# Mutating a minibinder against a DUF2087 domain-containing protein

Target sequence: MRPETICGLLAEPSRLRVFSAITLGAKTTTEVAERAEVSIADVGKALRRLRDGRLVSGDNDELTAHPERFKEAMRQAAAEKPAEILHPDPQRNALLTSVFRDGRIRIMPEAPAKVRIVLEYLSENFEPGVEYSEPQVNRILKRFHDDHASLRRYLIDTQLMTRSDGRYRRAG

Starting binder sequence: SSSLSSPDVKILFLEEDNIAALVFVFREKGGGVRALVLVFSLNDDDDDDEVVEASTDNAEELAREAIRRFKRRRR

Modelled complex:
């Protein structure tokens, strides 16, 4: 089961309240209705959906919640994340995949040649021949790192971008 | 991280250092705010599930605090 499906099951307030009550020890539908502040009828509706999603099991007098299914789904999704191809050259791709996680910079390398490879990858987000304002450059770089000002400075220092009169351009 | 929200429910997933927090925040009929916070390691079976009466509806704050508590317990 995918994490998004499980989150969808709990995005409805009555279902979330019911699931929470059972997770914390409610065993009967009467206990659930009282603790979740939900009518008996709404408990029944919620249980139908939660049982179909396998987040809850058991008879109405021995209810059991399975929050571990969230954890298992999240662990499986993390393990099954496909290797992303960020560059056709295998050596550069190995570096880039070690630096980026979920499209964001995790750890910047220390060696200048490796830093340049990362910055070259970032610079491809700018069109040659287009002028950008500083807020536009920041908006693009912020997708990759919260400290977009440092990335902008790196791009200028490496001459992968140029700045004139407050305007930025991709070099080359 | 990812989130889902509506007027009555907020859902946030946050991951840091292979520790995940999944936070559901909802408003009770009595006006209070309640959160279900699931914190667990992505690499093993260690976890810490809780439902709390929260003084804030800021799911990111709740998630970051839960991760900090989890890290402190593990040292």
């Amino acid at each position: 089961m995918r994490p998004e499906t499980i989150c969808g099951l709990l995005a409805e307030p009555s279902r979330l309240r019911v699931f929470s009550a059972i997770t914390l020890g409610a065993k009967t539908t009467t206990e659930v209705a009282e603790r979740a502040e939900v009518s008996i009828a709404d408990v029944g509706k919620a249980l139908r959906r939660l049982r179909d999603g396998r987040l809850v099991s058991g008879d109405n007098d021995e209810l059991t919640a399975h929050p571990e299914r969230f954890k298992e789904a999240m662990r499986q999704a993390a393990a099954e994340k496909p290797a992303e191809i960020l560059h056709p050259d295998p050596q550069r791709n190995a570096l880039l995949t070690s630096v980026f996680r979920d499209g964001r910079i995790r750890i910047m390398p220390e060696a200048p040649a490796k830093v340049r490879i990362v910055l070259e990858y970032l610079s491809e987000n700018f069109e040659p021949g287009v002028e950008y304002s500083e807020p536009q450059v920041n908006r693009i770089l912020k997708r990759f790192h919260d400290d977009h000002a440092s990335l902008r400075r790196y791009l200028i220092d490496t001459q992968l971008m140029t700045r004139s009169d407050g305007r930025y351009r991709r070099a080359g | 991280s990812s989130s889902l929200s509506s007027p009555d429910v907020k859902i946030l997933f946050l991951e840091e250092d292979n520790i995940a927090a999944l936070v559901f925040v909802f408003r009770e009929k009595g006006g209070g705010v309640r959160a279900l916070v699931l914190v667990f390691s992505l690499n093993d079976d260690d976890d810490d599930d809780e439902v709390v009466e929260a003084s804030t509806d800021n799911a990111e704050e709740l998630a970051r605090e839960a991760i900090r508590r989890f890290k402190r317990r593990r040292r």

All structures and outcomes here come from comparing computed models of the interface; none is measured.

## Step 1: phenylalanine 40 to aspartate

The binder's Phe40, on strand 3, rests against target Lys71 and Met74. What is your call on aspartate here: keep, cut or indifferent?

Prediction: Cut; modelled binding worsens, and no reliable pose emerges. A short, charged side chain probably cannot replace the ring's nonpolar packing. The starting design remains the incumbent, the best so far.

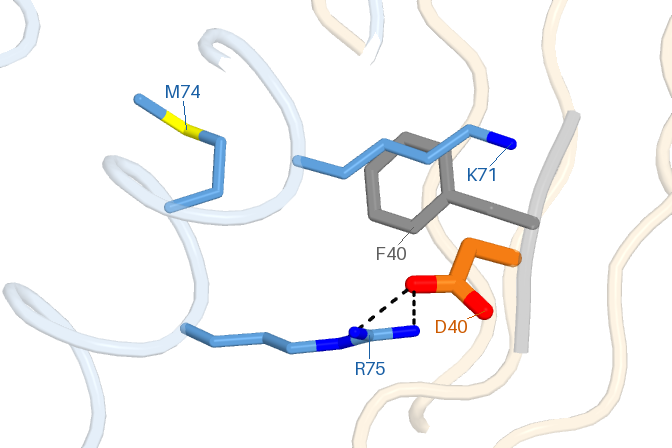
Phenylalanine 40 to aspartate, with the old side chain gray, the new one orange, and target Lys71, Met74 and Arg75 blue. In every panel, a dashed line is a polar contact in that particular model; the text counts only contacts that most of the models share.

## Step 2: phenylalanine 26 to leucine

On binder strand 2, Phe26 lies against target Leu16 and Arg17. Is the leucine variant expected to keep, gain or lose binding?

Prediction: Likely to keep it. The pose shifts, and Leu26 meets target Pro13 and Arg17. Binder Leu38 reaches target Pro67, while binder Arg27 loses its backbone hydrogen bond to target Arg17. These changes may cancel; the incumbent stays.

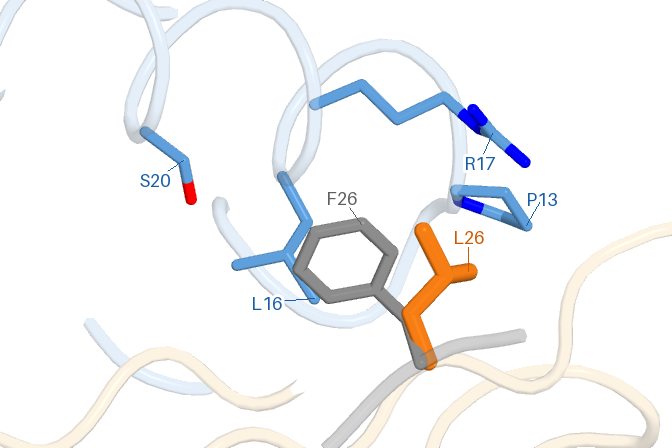
Phenylalanine 26 to leucine, beside target Pro13, Leu16, Arg17 and Ser20.

## Step 3: valine 9 to threonine, lysine 29 to arginine, aspartate 47 to isoleucine, valine 51 to glutamate

Binder Val9 and Val51 touch target Pro13 and Leu24, respectively. In the binder's loops, Lys29 grazes target Arg17 and Glu37, and Asp47 forms a salt bridge with target Lys71. Do these mutations make a better or a worse binder?

Prediction: A worse binder in the model, with no dependable pose. Losing the salt bridge or placing charge against a leucine could be responsible.

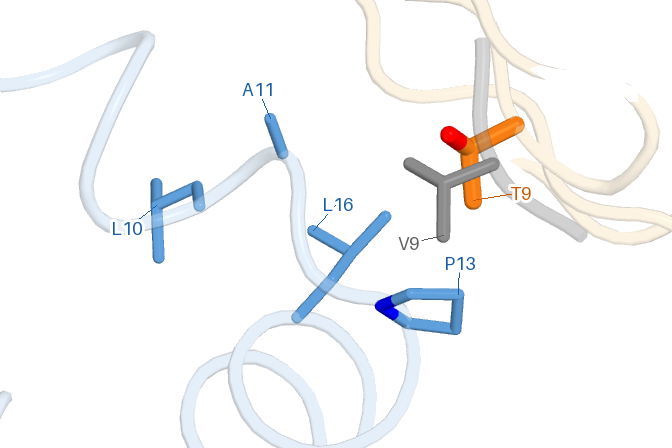
Valine 9 to threonine, near target Leu10, Ala11, Pro13 and Leu16.

## Step 4: phenylalanine 24 to glutamine, arginine 34 to glutamine, leucine 38 to lysine, aspartate 49 to leucine

On the binder's strands, Phe24 contacts target Leu10, Leu16 and Phe70, Leu38 also meets that phenylalanine, and Arg34 brushes target Arg35. Binder Asp49 pairs with target Lys71. Is binding enhanced by this set?

Prediction: No, computed binding is diminished, and the binder's placement is uncertain. Polar groups at 24 and 38 plausibly suit the hydrophobic patch poorly, though a salt bridge is removed too.

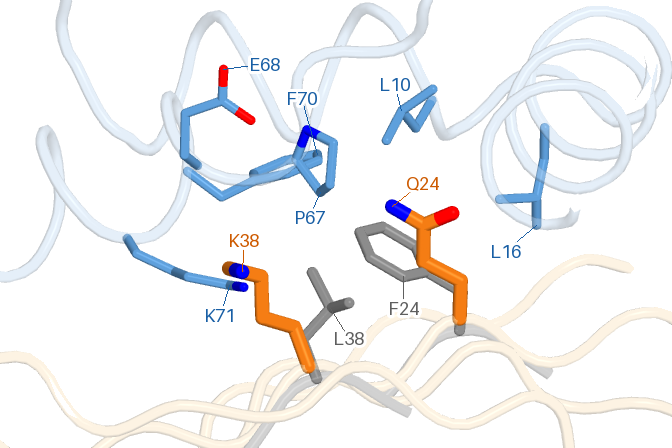
Phenylalanine 24 to glutamine and leucine 38 to lysine, overlaid on the earlier pose near target Leu10, Leu16 and Phe70.

## Step 5: leucine 38 to isoleucine, aspartate 46 to asparagine

Binder Leu38, on strand 3, leans on target Phe70, while loop residue Asp46 hardly reaches target Arg75. Keep, cut or indifferent?

Prediction: Indifferent; predicted binding is flat, so the incumbent stands. Ile38 still meets target Phe70, as suits a similarly hydrophobic residue. Binder Asn46 and Leu42 gain backbone hydrogen bonds to target Lys71 and Arg75, respectively, perhaps offsetting packing lost by binder Asp47 and Val51.

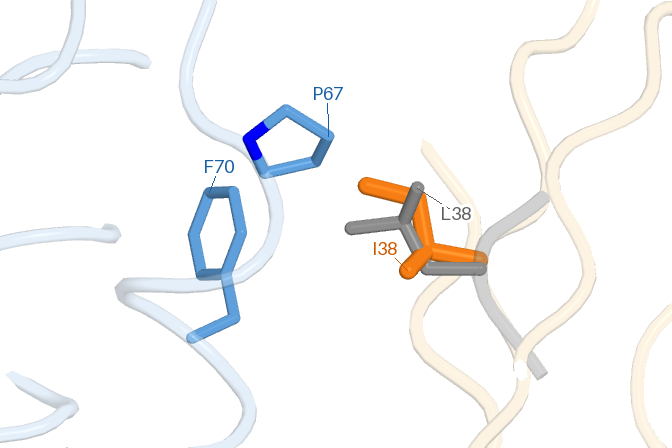
Leucine 38 to isoleucine, with target Pro67 and Phe70.

## Step 6: leucine 42 to aspartate

Leu42, in a binder loop, nestles against target Met74 and Arg75. Should aspartate keep, gain or lose binding?

Prediction: Expected to lose binding, with no trustworthy pose. Although aspartate could pair with arginine, nonpolar contact with the methionine seems to matter more.

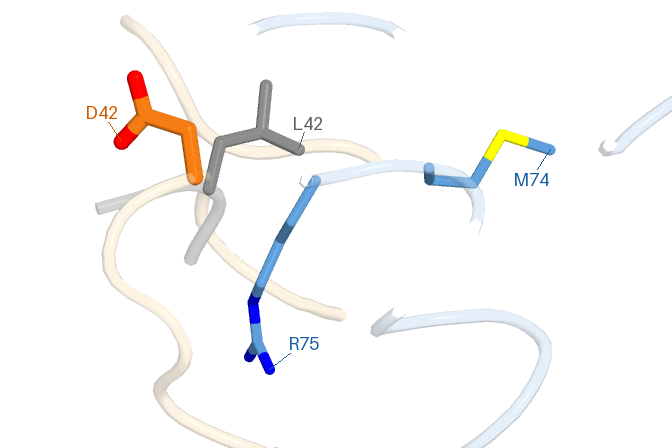
Leucine 42 to aspartate, overlaid on the earlier pose beside target Met74 and Arg75.

## Step 7: phenylalanine 24 to glutamate, arginine 27 to asparagine

On binder strand 2, Phe24 covers target Leu10, Leu16 and Phe70, and Arg27 makes a backbone hydrogen bond to target Arg17. Is the result a better or a worse binder?

Prediction: A worse binder is expected, and its pose is unresolved. Burying glutamate's charge is the likelier cause, since a backbone bond need not depend on the side chain.

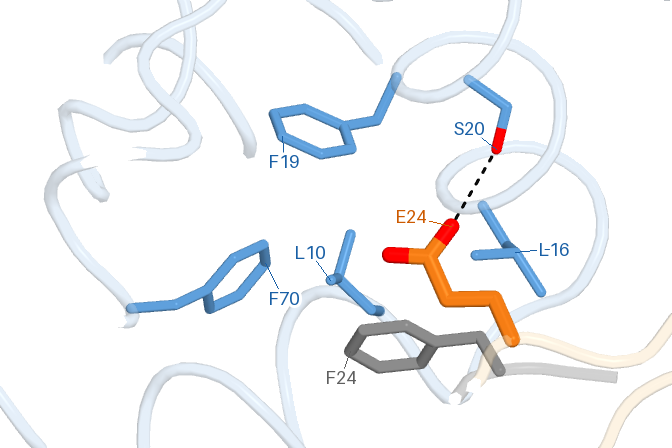
Phenylalanine 24 to glutamate, among target Leu10, Leu16, Phe19 and Phe70.

## Step 8: lysine 29 to glutamate, phenylalanine 40 to tyrosine, leucine 42 to phenylalanine, aspartate 46 to serine

Binder Phe40 and Leu42 together cover target Lys71, Met74 and Arg75. Binder Lys29 skims target Arg17 and Glu37, and binder Asp46 skims target Arg75. Does this combination enhance binding?

Prediction: No, modelled binding is diminished, without a settled pose. Larger residues may crowd the target helix, or Glu29 may repel target Glu37; the effects cannot be separated.

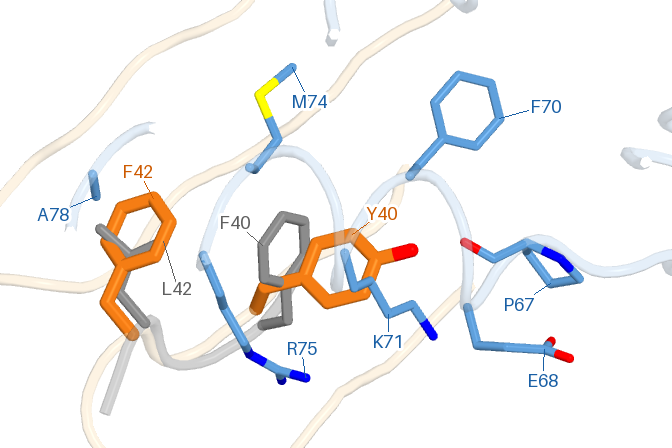
Phenylalanine 40 to tyrosine and leucine 42 to phenylalanine, overlaid on the earlier pose near target Lys71, Met74 and Arg75.

## Step 9: leucine 36 to phenylalanine, phenylalanine 40 to histidine

Along binder strand 3, Leu36 touches target Phe19, and Phe40 touches target Lys71 and Met74. Your call on the pair: keep, cut or indifferent?

Prediction: Cut; predicted binding worsens, and no convincing pose appears. Histidine may be too polar at 40, or phenylalanine too bulky at 36.

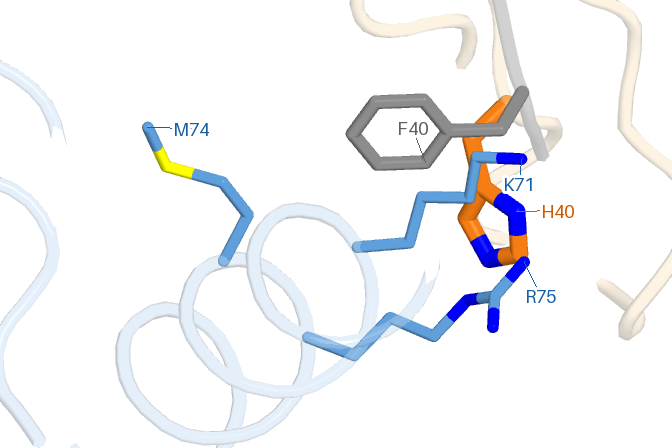
Phenylalanine 40 to histidine, overlaid on the earlier pose beside target Lys71, Met74 and Arg75.

## Step 10: valine 9 to threonine, aspartate 47 to isoleucine

Val9, on binder strand 1, sits against target Pro13, and the binder's Asp47 pairs with target Lys71. Will this subset of step 3 keep, gain or lose binding?

Prediction: Expected to lose binding, again with an uncertain pose. Isoleucine cannot form the salt bridge, which may explain the loss, but neither mutation is isolated here.

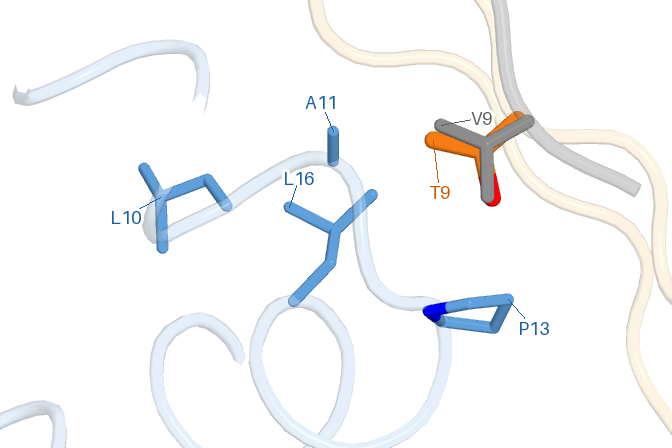
Valine 9 to threonine, with target Leu10, Ala11, Pro13 and Leu16.

## Step 11: phenylalanine 13 to leucine, phenylalanine 24 to leucine

Phe13, on binder strand 1, contacts target Met74. Phe24, on strand 2, contacts target Leu10, Leu16 and Phe70. Do the leucines make a better or a worse binder?

Prediction: A far better binder in the model, and the new incumbent. The pose shifts: Leu13 reaches target Phe70 and Met74, and Leu24 fits against target Leu10, Leu16 and Phe19. Binder Phe26 picks up target Ser20, and binder Leu36 picks up target Thr23 and Leu24. Binder Asp47 and Val51 let go of target Lys71 and Leu24, respectively.

Smaller side chains that remain hydrophobic may let the sheet settle better against the target's helices. The credit belongs to the pair.

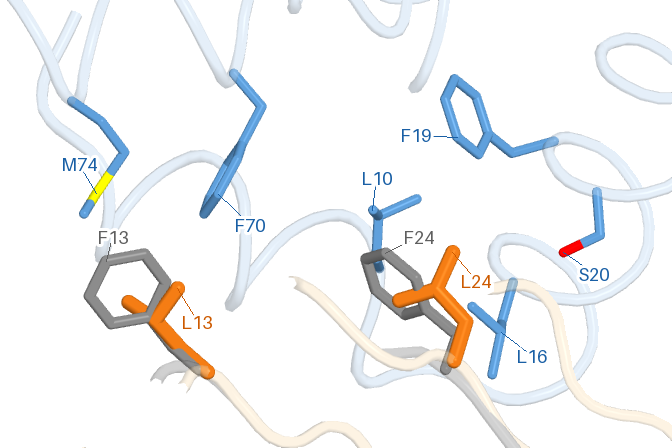
Phenylalanine 13 to leucine and phenylalanine 24 to leucine, with the old binder overlaid on the new pose near target Leu10, Leu16, Phe19, Phe70 and Met74.

## Step 12: asparagine 18 to glutamate, leucine 42 to asparagine

In the incumbent's loops, Asn18 touches and hydrogen-bonds to target Arg101, and Leu42 rests on target Met74. Is binding enhanced by this variant?

Prediction: No, computed binding is greatly diminished, with no credible pose. Together with step 6, this suggests that position 42 needs a nonpolar residue, although Glu18 may contribute.

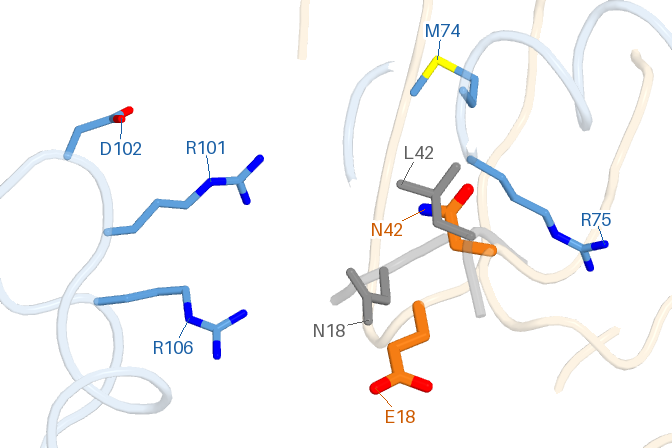
Leucine 42 to asparagine and asparagine 18 to glutamate, with target Met74, Arg75 and Arg101.

## Step 13: aspartate 49 to glutamine

Asp49, in a binder loop, lies against target Lys71 and forms a salt bridge with it. Keep, cut or indifferent?

Prediction: Cut; modelled binding worsens. Gln49 hydrogen-bonds to that lysine, and binder Asp47 adds a backbone hydrogen bond to it, but these apparently do not replace the charge pair.

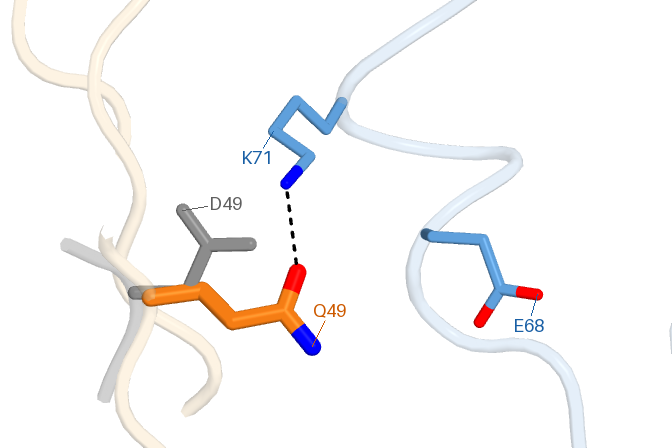
Aspartate 49 to glutamine, beside target Glu68 and Lys71.

## Step 14: valine 9 to threonine

Binder Val9 now touches target Pro13 and Leu16. Should threonine alone keep, gain or lose binding?

Prediction: Expected to gain binding; this becomes the incumbent. Thr9, similar in shape to valine, retains both partners. Binder Leu4 moves from target Cys7 to Ala11, and binder Asp8 leaves target Pro13, but these contacts do not explain the gain. Suspicion for step 10 now falls on Ile47, although that step used a different incumbent.

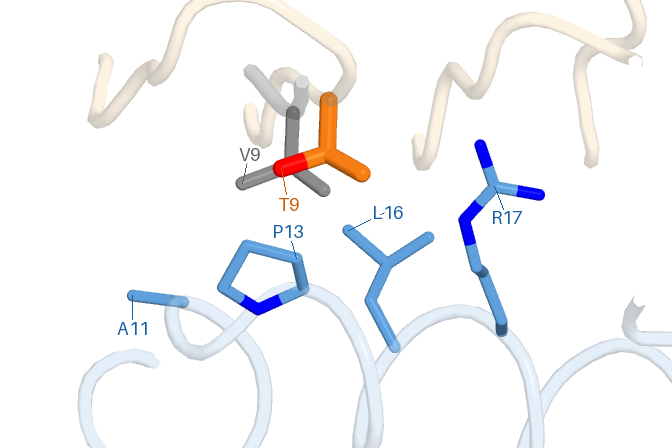
Valine 9 to threonine, near target Ala11, Pro13, Leu16 and Arg17.

## Step 15: isoleucine 11 to valine

Ile11, on binder strand 1, sits among target Cys7, Leu10 and Ala11. Does valine make a better or a worse binder?

Prediction: Neither; computed binding stays comparable, and the incumbent holds. Val11 keeps the same partners, and binder Leu4 regains target Cys7. Isoleucine's extra carbon appears dispensable.

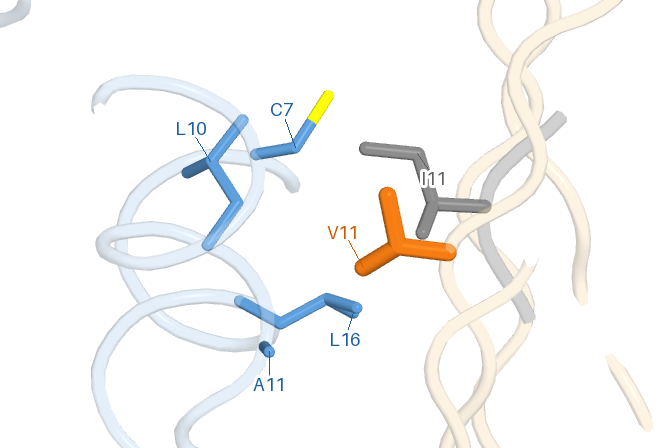
Isoleucine 11 to valine, among target Cys7, Leu10, Ala11 and Leu16.

## Step 16: isoleucine 11 to valine, asparagine 18 to aspartate, glutamate 28 to threonine, aspartate 49 to glutamine

Binder Ile11 contacts target Cys7, Leu10 and Ala11, while binder Asn18 now lacks a steady partner. Binder Glu28 grazes target Glu37, and binder Asp49 pairs with target Lys71. Is binding enhanced by this set?

Prediction: Yes, predicted binding is enhanced, and all four mutations enter the incumbent. Val11 keeps its partners, Asp18 stays free, and Thr28 still skims target Glu37. Gln49 only brushes target Pro67, Glu68 and Lys71. Binder Asp47 gains a backbone hydrogen bond to that lysine, and binder Phe26 loses target Ser20.

Individually, Val11 is neutral and Gln49 unfavorable, the latter on an earlier incumbent. Relief of repulsion between binder Glu28 and target Glu37 may help, but no single mutation can be credited.

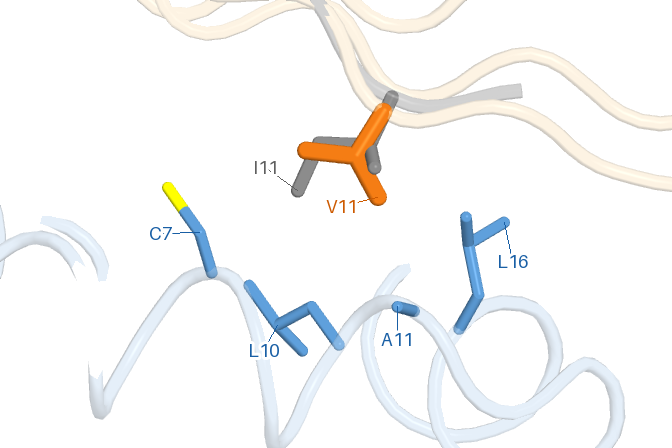
Isoleucine 11 to valine, facing target Cys7, Leu10, Ala11 and Leu16.

## Step 17: lysine 29 to arginine

Lys29, in a binder loop, rests on target Glu37 and makes a backbone hydrogen bond to it. Your call: keep, cut or indifferent?

Prediction: Indifferent; modelled binding is flat, and the incumbent stays. Arg29 preserves both interactions, and binder Phe26 regains target Ser20. Either long, positive side chain seems to serve.

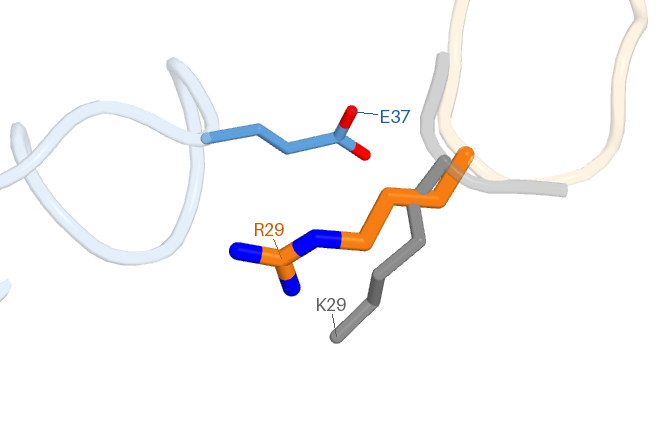
Lysine 29 to arginine, beside target Glu37.

## What this target wants from a binder

The best design comes from step 16 and is predicted to bind far better than the start. It carries Thr9, Val11, Leu13, Asp18, Leu24, Thr28 and Gln49.

Final sequence: SSSLSSPDTKVLLLEEDDIAALVLVFRTKGGGVRALVLVFSLNDDDDDQEVVEASTDNAEELAREAIRRFKRRRR

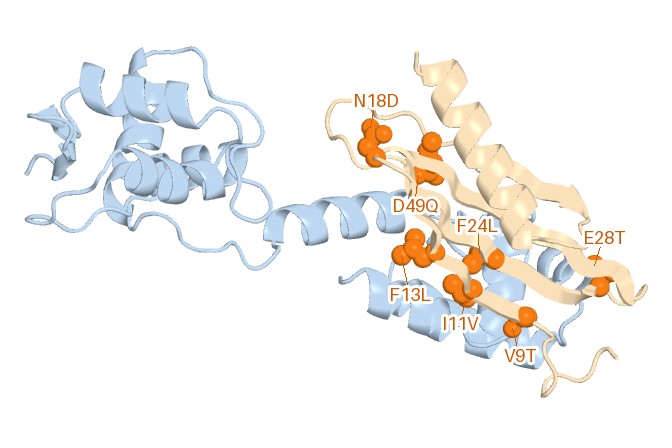
The final complex, with the target pale blue, the binder pale orange and side chains that differ from the start as orange spheres.

The predictions favor a largely hydrophobic sheet laid across the target's helices. The largest gain comes from leucines together at binder positions 13 and 24, covering target Leu10, Leu16, Phe19, Phe70 and Met74. Binder Leu22, Leu36 and Leu38 extend that surface, and binder Phe40 and Leu42 are best retained against target Met74. Elsewhere on the binder, threonine is favored at 9, valine or isoleucine fits at 11, and phenylalanine or leucine at 26.

Around this core, the models place backbone hydrogen bonds to target Arg17, Glu37, Lys71 and Arg75, with a salt bridge from binder Asp47 to target Arg75. Lysine or arginine suits binder position 29.

The predictions argue against charged or polar replacements at binder positions 24, 40 and 42, most directly aspartate at 40 or 42. They also discourage removing the binder's Asp49 salt bridge alone, although its loss is tolerated within the final combination.